The binder covers a broad face of an Imm33 domain-containing immunity protein from Paraburkholderia. At one end lie exposed strands bearing tyrosine, aspartate and tryptophan; in the middle is an aromatic patch bordered by acidic loops; at the other end a strand leads into a histidine-bearing helix.

Target sequence: MSRENHPDDAMRTVCARFGATFAGCDMSLKVGISRNVGEGVRPIHGIRLEPEGDTCGWYIWAGEFRDDLDFFVPLHAAHLHQWAPLVVPYLGLARGWRFLITETYEDVWLDPQPPF

Starting sequence of the 71-residue minibinder: MKEFLKKLLEELRKKFHGPAVKVRKISDSISEEELLRIILSKINAYNSPIRILIKIARDKFASGKFKDVDQ

In silico complex, binder last:
């Protein structure tokens, strides 16, 4: 019963749980990410915008958002398995969706102000 | 104190998320400290110019000025 798309199974489960259309995520593309996500800082936020260039549209940060112009740096989405495997099931959400998660807290919603 | 923090978090969700999705999960093991961090993080994110910084990041990614962190 093994499937090649294990991340897709988890992503579909999350989308179904929140009544969201499954968009999927090409894990070979990049996300914008704050460095402290890889350091275990919590909570982790994400927002998905329209994909552009070599990004899948996700912007992910941890803890407090800072107005540092270098706050987001690019990371291949596939490397989130190492950086923060907790976020991977949420990557299938469509543009406009957001999450805020920890190991003990889960909040997923459609942004009332659409991205760009 | 924990019950107060959960109540405050729900009020913030109504304010920040609007009427859309109401499903969320809070583990019974969540601590007051973690609830406070989540609340402060939501307030911080709501008050922050996240869309502007994302636009700046997109421009910098396209220009080649940012190095991939996985190098």
């Amino acid at each position: 019963m093994s499937r090649e798309n294990h991340p897709d199974d988890a992503m579909r489960t999350v989308c179904a749980r929140f009544g969201a259309t499954f968009a999927g995520c090409d894990m070979s593309l990049k996300v914008g990410i704050s460095r402290n996500v890889g350091e275990g800082v919590r909570p982790i936020h994400g927002i998905r915008l329209e994909p552009e260039g070599d990004t899948c549209g996700w912007y992910i940060w941890a803890g407090e958002f800072r107005d540092d112009l270098d706050f987001f740096v690019p990371l291949h989405a596939a490397h989130l398995h190492q950086w923060a495997p907790l976020v991977v099931p949420y990557l299938g959400l469509a543009r406009g969706w957001r999450f805020l998660i920890t190991e003990t807290y889960e909040d997923v919603w459609l942004d009332p102000q659409p991205p760009f | 104190m924990k019950e107060f923090l959960k109540k405050l978090l729900e009020e913030l969700r109504k304010k920040f998320h609007g009427p859309a999705v109401k499903v969320r999960k809070i583990s019974d093991s969540i601590s007051e400290e973690e609830l406070l961090r989540i609340i402060l993080s939501k307030i911080n994110a709501y008050n922050s110019p996240i869309r502007i910084l994302i636009k700046i990041a997109r421009d910098k990614f396209a220009s080649g000025k940012f190095k991939d962190v996985d190098q």

The binder's first two helices and their connecting loop lie around the target's Tyr105 and Asp107. Its third helix crosses the target's Trp61, Phe65 and Phe72, and its tail runs beside the target's Pro74. All structures and binding outcomes here are computer predictions, not measurements. Each round mutates the binder's parent sequence, the best design so far.

Round 1 changes arginine 13 to lysine, asparagine 44 to histidine, phenylalanine 66 to asparagine and aspartate 68 to phenylalanine. The variant's predicted grip is looser than the parent's. Lys13 gives up a salt bridge to the target's Asp107, His44 a hydrogen bond to its Phe65 backbone, and Asn66 some packing. Phe68 gains packing along the target's Pro74 to His76 but cannot pair with its Lys30. The loss cannot be assigned to one mutation.

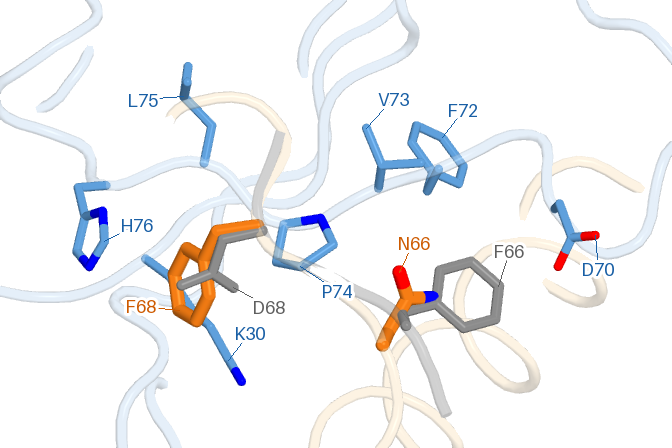
Aspartate 68 to phenylalanine and phenylalanine 66 to asparagine near the target's Lys30 and Pro74, with old side chains gray, new ones orange and target residues blue. Dashes in these pictures mark polar contacts in a single prediction; the discussion ignores those that don't recur across predictions.

Round 2 changes phenylalanine 4 to leucine, histidine 17 to asparagine, valine 21 to tyrosine and isoleucine 50 to leucine. Binding would probably be greatly improved. Asn17, in the first helix, keeps histidine's packing on the target's Trp109 and adds a hydrogen bond to its Asp107. Leu50 meets the same target rings as isoleucine, Trp61 and Phe65, perhaps with a better fit. Leu4 and Tyr21 make no lasting contact, so positions 17 and 50 are the likelier contributors. All four mutations enter the parent sequence.

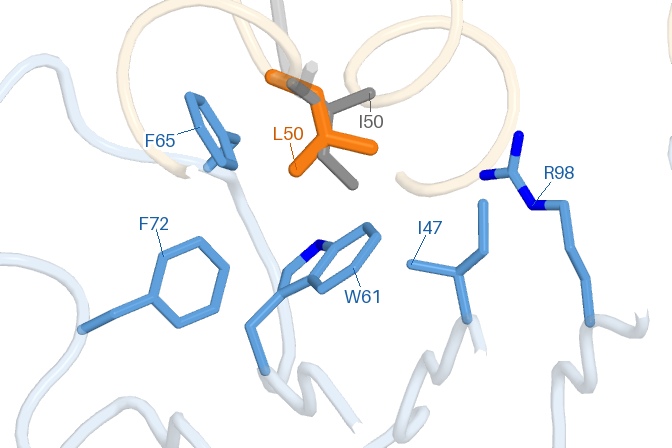
Isoleucine 50 to leucine beside the target's Trp61 and Phe65.

Round 3 changes arginine 37 to glutamine, isoleucine 38 to phenylalanine, leucine 50 to phenylalanine and valine 69 to leucine. This is probably a much weaker binder. Gln37 remains peripheral and Phe38 keeps the same partners, while Phe50 reaches the target's Ile47 and Arg98, and Leu69 its Arg35. However, the binder's first loop loses backbone hydrogen bonds to the target's Thr104 and Glu106. The added bulk may unseat the binder.

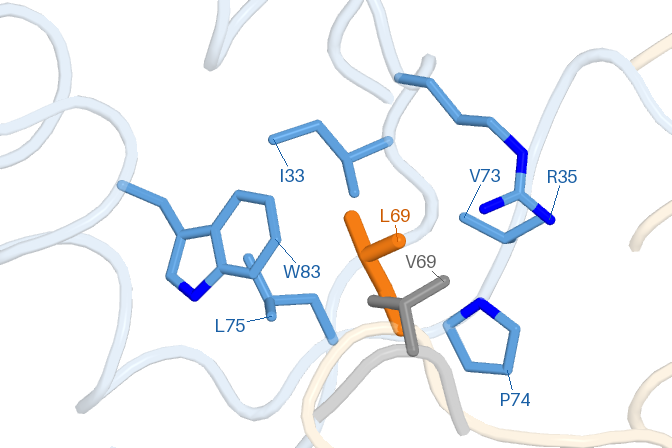
Valine 69 to leucine among the target's Arg35, Val73, Leu75 and Trp83.

Round 4 changes arginine 13 to leucine, isoleucine 54 to glutamate and alanine 57 to phenylalanine. The modelled variant underperforms the parent. Leu13 cannot form the salt bridge to the target's Asp107. Ile54 lies against the target's Leu49, Tyr59, Phe72 and Phe116, whereas glutamate retains only Phe116, plausibly because a charge suits this nonpolar site poorly. Phe57 leaves the target's Phe72 for its Glu52, Thr55 and Tyr59.

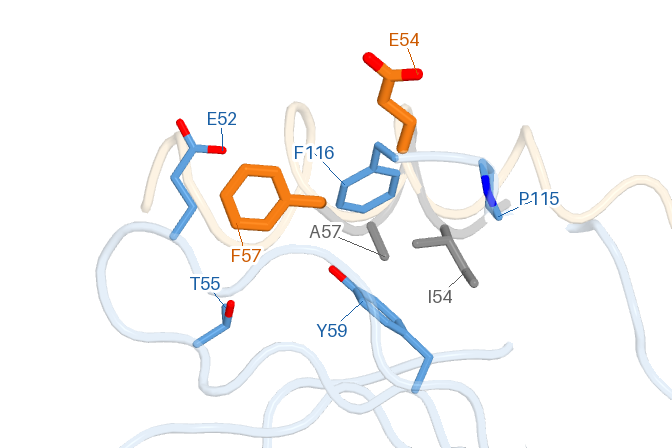
Isoleucine 54 to glutamate and alanine 57 to phenylalanine near the target's Tyr59 and Phe116, with the old binder laid onto the new pose.

Round 5 changes tyrosine 21 to threonine and aspartate 68 to glycine. In silico, these should leave affinity about the same. Neither residue at 21 engages the target much. Gly68 surrenders the salt bridge to the target's Lys30, and the binder's Lys42 loses its own to the target's Asp107, suggesting that neither ion pair is essential. The parent sequence stays.

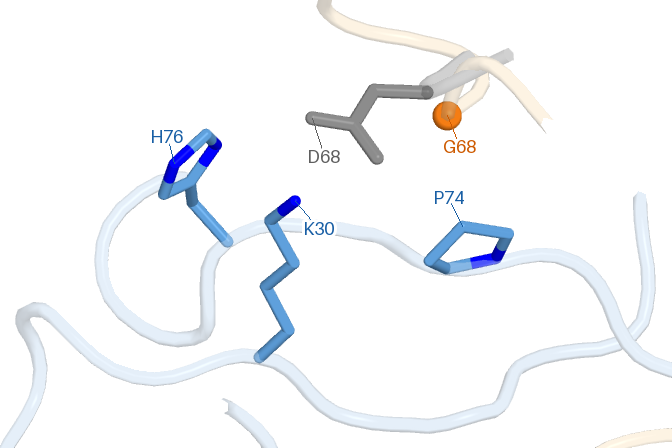
Aspartate 68 to glycine near the target's Lys30 and Pro74.

Round 6 changes arginine 24 to glutamine, aspartate 68 to alanine and valine 69 to isoleucine. The computed grip is tighter than before. Where arginine rests on the target's Asp107, Gln24 packs on its Tyr105 and hydrogen bonds to it. In the tail, Ala68 touches the target's Lys30 and Leu75 without a salt bridge. Ile69 keeps valine's backbone bond to the target's Pro74 and may better fill the hollow between its Val73, Leu75 and Trp83. All three are carried forward.

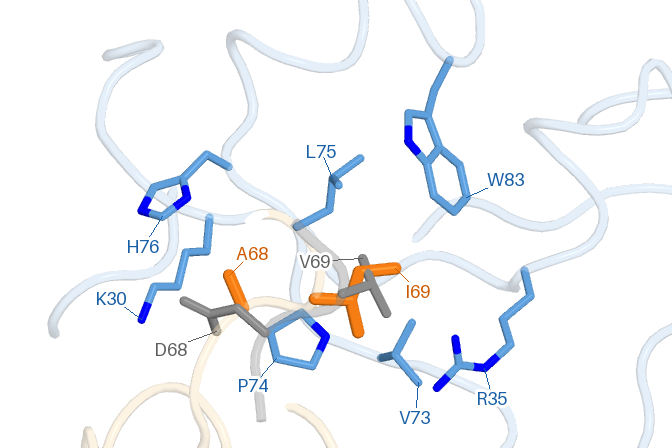
Valine 69 to isoleucine and aspartate 68 to alanine by the target's Lys30, Val73, Leu75 and Trp83.

Round 7 changes asparagine 17 to leucine, leucine 50 to phenylalanine and lysine 55 to alanine. Binding would probably be severely compromised. Leu17 still touches the target's Trp109, but its side chain cannot hydrogen bond to Asp107. Phe50 again extends to the target's Arg98, Ala55 keeps contact with its Phe116, and the binder's Gln24 leaves its Tyr105. The missing polar bonds and the larger residue at 50 are both plausible causes.

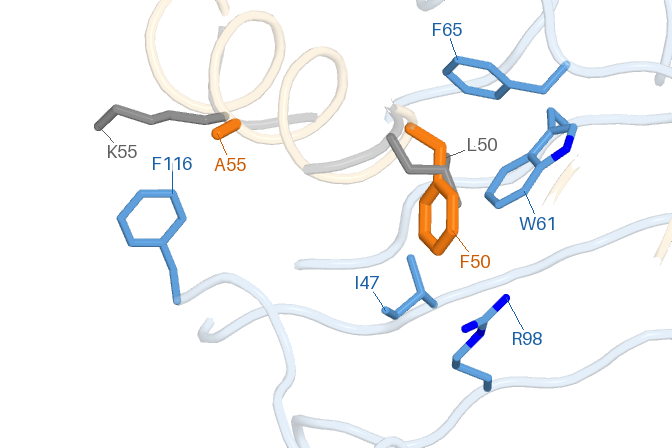
Leucine 50 to phenylalanine and lysine 55 to alanine with the target's Trp61, Phe65, Arg98 and Phe116.

Round 8 changes lysine 25 to methionine, isoleucine 26 to aspartate, lysine 42 to tyrosine and asparagine 44 to phenylalanine. The prediction is a far poorer binder. Asp26 replaces nonpolar packing on the target's Tyr105 with a backbone bond to its Thr104, and the loop's pairing shifts, with Gln24 taking over position 25's bond to the target's Glu106. Tyr42 trades a salt bridge for hydrogen bonds and wider packing, while Phe44 loses the bond to the target's Phe65. The new contacts apparently fail to compensate.

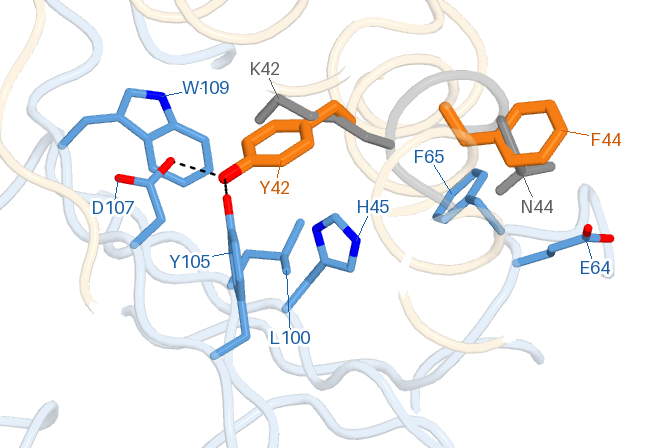
Lysine 42 to tyrosine and asparagine 44 to phenylalanine near the target's Glu64, Tyr105, Asp107 and Trp109.

Round 9 changes valine 23 to glutamate, isoleucine 26 to threonine and isoleucine 38 to methionine. In the model, this variant falls far short of the parent. Glu23 finds no partner, and Met38 keeps isoleucine's. Thr26 loses the target's Tyr105, as does the binder's Gln24, and Lys25 loses its backbone bond to the target's Glu106. A more polar residue at 26 may anchor this loop poorly.

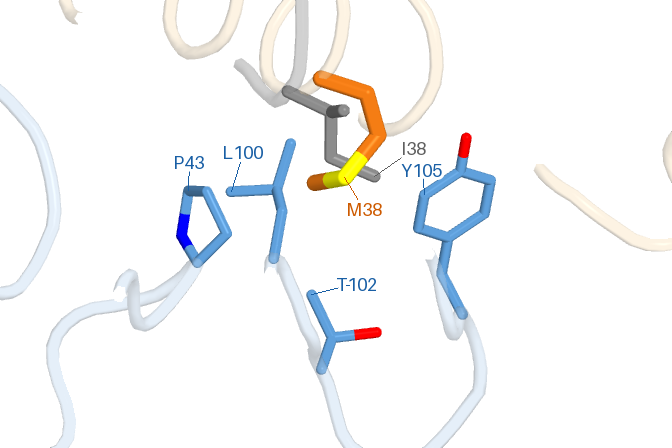
Isoleucine 38 to methionine among the target's Pro43, Thr102 and Tyr105.

Round 10 changes asparagine 17 to isoleucine and returns leucine 50 to isoleucine. In silico, the pair should lower affinity sharply. Ile17 retains the target's Trp109 but loses the hydrogen bond to its Asp107, while Ile50 keeps leucine's partners. The lost bond is the more visible explanation, although the branching of residue 50 may also matter.

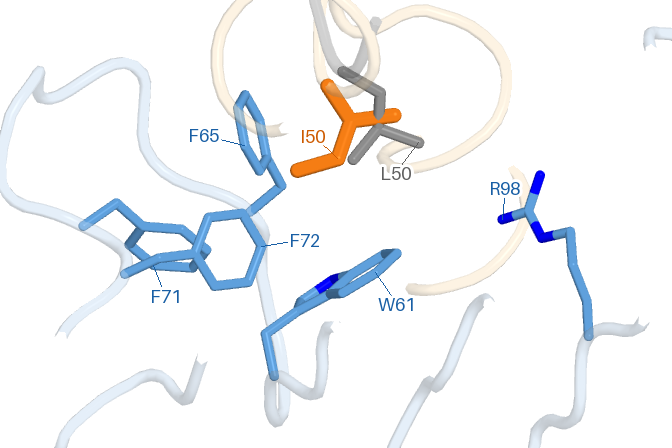
Leucine 50 to isoleucine against the target's Trp61 and Phe65.

Round 11 changes lysine 25 to isoleucine and lysine 42 to proline. The predicted grip is much looser. Ile25 exchanges the backbone bond to the target's Glu106 for packing on its Tyr105. Pro42 loses the target's Leu100 and Asp107, and the binder's Ile38 and Ser41 leave the target's Pro43. Proline lacks a backbone amide hydrogen and probably distorts the second helix.

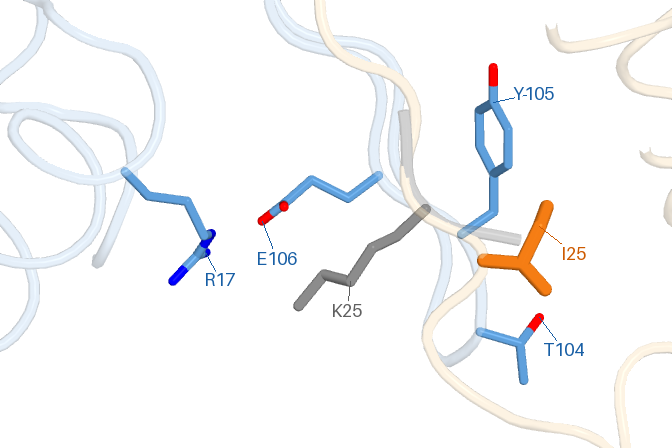
Lysine 25 to isoleucine beside the target's Tyr105 and Glu106.

Round 12 changes asparagine 17 to valine, glutamine 24 to arginine and aspartate 70 to glutamine. Binding would probably suffer greatly. Val17 loses the hydrogen bond to the target's Asp107, and Arg24 the one to its Tyr105. In the tail, Asp70 hydrogen bonds to the target's His76 and His79, whereas the longer, neutral Gln70 manages only a backbone bond with His79. Polar contacts thus weaken at both ends of the interface.

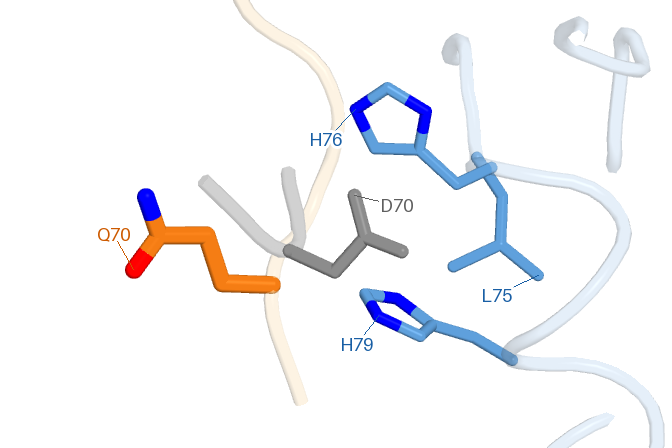
Aspartate 70 to glutamine by the target's Leu75, His76 and His79.

Round 13 changes asparagine 44 to alanine and arginine 51 to tyrosine. The change is probably neutral. Ala44 loses the hydrogen bond to the target's Phe65 backbone. Tyr51 gives up arginine's bond to the target's Gln113 backbone, but packs on its Ile47, Leu49 and Pro115 and hydrogen bonds to its Asp111. Gain and loss may cancel, and the parent sequence is kept.

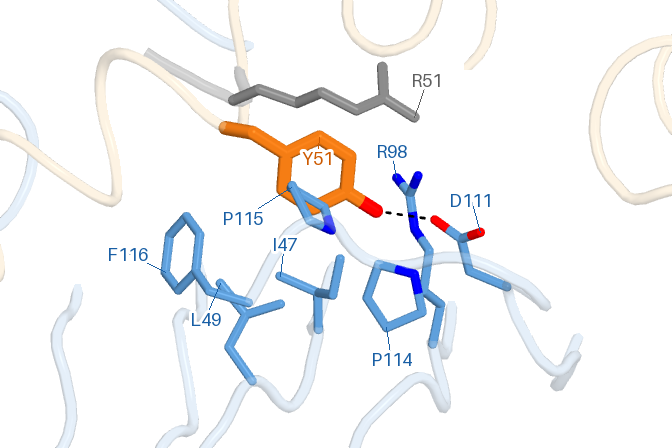
Arginine 51 to tyrosine among the target's Ile47, Leu49, Asp111 and Pro115.

Round 14 changes arginine 51 to phenylalanine and phenylalanine 66 to isoleucine. The modelled variant outperforms the parent. Phe51 occupies the same nonpolar site as tyrosine, this time with the binder's Asn44 retained, suggesting that a ring suits the site even without a hydroxyl. Ile66 settles on the target's Pro74, which the parent's phenylalanine only grazes. Both mutations join the parent sequence.

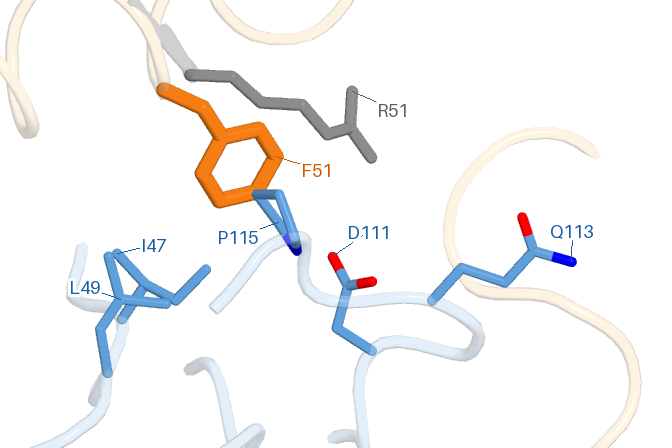
Arginine 51 to phenylalanine against the target's Ile47, Leu49 and Pro115.

Round 15 changes isoleucine 26 to leucine, isoleucine 56 to alanine and glutamine 71 to lysine. In silico, these should lower affinity. Leu26 still packs on the target's Tyr105, position 56 remains marginal, and Lys71 leaves the target's His76 for a backbone bond with its Trp83. The binder's Leu50 loses the target's Phe72, but these modest shifts offer no clear explanation.

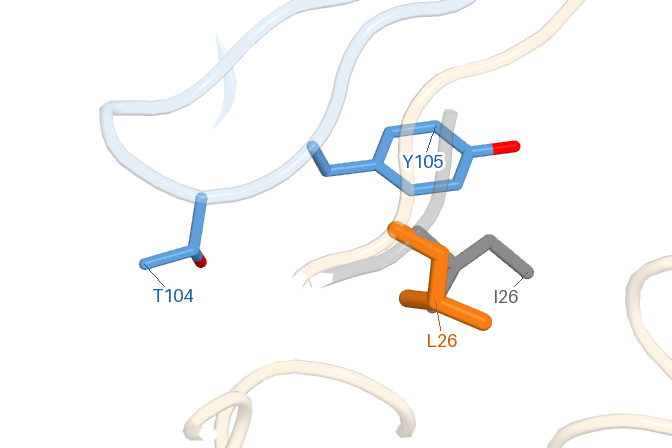
Isoleucine 26 to leucine beside the target's Thr104 and Tyr105.

Round 16 changes arginine 13 to lysine, lysine 25 to proline and leucine 53 to glycine. The computed grip is about as tight as before. Lys13 exchanges its salt bridge for a hydrogen bond to the target's Tyr105, and Gly53 abandons packing on the target's Phe65, Asp67 and Asp68. Pro25 loses the backbone bond to the target's Glu106 but also removes a positive charge near its Arg17, which may compensate. The parent sequence stands.

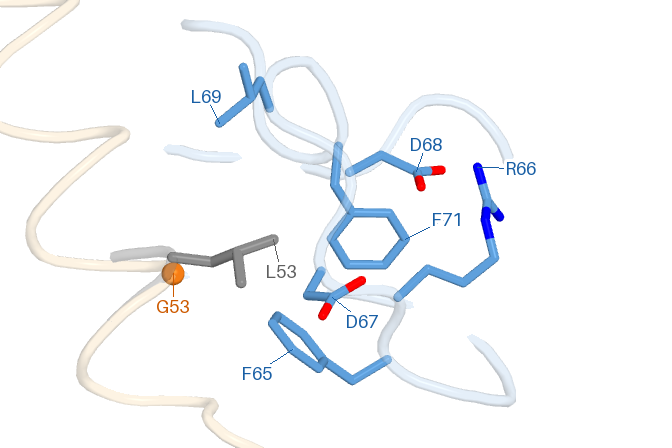
Leucine 53 to glycine along the target's loop bearing Phe65, Asp67 and Asp68.

Round 17 changes lysine 25 to arginine, arginine 58 to valine, isoleucine 66 to tryptophan and glutamine 71 to leucine. Binding would probably be compromised. Arg25 gains a salt bridge to the target's Glu106 but stays close to its like-charged Arg17, and Trp66 spreads onto its Phe72 and Val73. Val58 loses the salt bridge to the target's Glu52 and packing on its Phe116, and Leu71 leaves its His76. These losses may outweigh the gains.

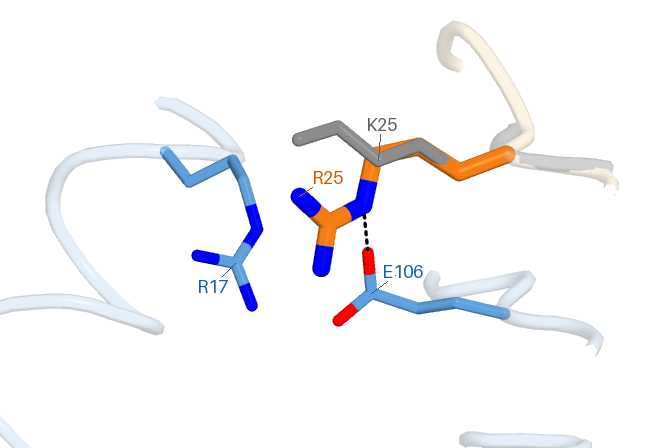
Lysine 25 to arginine near the target's Arg17 and Glu106.

The best design overall comes from round 14. It combines the mutations of rounds 2, 6 and 14 and is predicted to bind far better than the start, with a confidently modelled interface.

Final sequence: MKELLKKLLEELRKKFNGPAYKVQKISDSISEEELLRIILSKINAYNSPLFILIKIARDKFASGKIKAIDQ

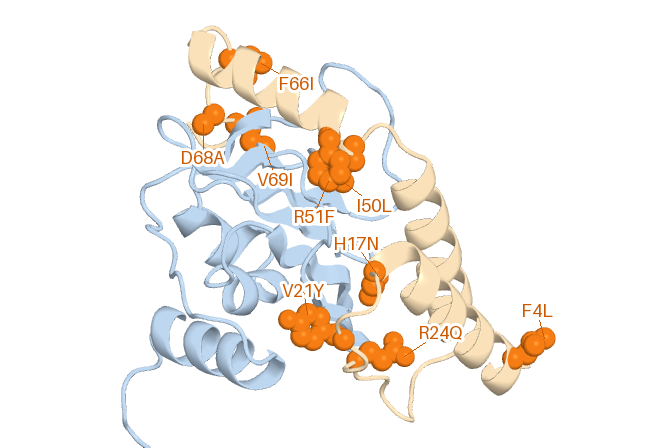
The final complex, with the target pale blue, the binder pale orange and side chains that differ from the start as orange spheres.

Because the mutations come in groups, the preferences at single positions are inferences. Around the target's Tyr105 and Asp107, the predictions favor hydrogen-bonding amides at binder positions 17 and 24, supported by isoleucines at 26 and 38. Across the central patch they favor a nonpolar third helix, with Leu50 on the target's Trp61 and Phe65, Phe51 on its Ile47 and Leu49, and Ile54 and a small Ala57 on its Phe72. The binder's Arg58 pairs with the target's Glu52 at the rim. In the tail they favor isoleucines at 66 and 69, a small residue at 68, and Asp70 facing the target's histidines.

Binder positions 21 and 53 appear tolerant, and the salt bridge from 68 dispensable. The predictions argue against aliphatic residues at 17, polar ones at 26, proline at 42, phenylalanine at 50 and a charge at 54. A larger side chain that touches more of this surface is not reliably predicted to bind it better.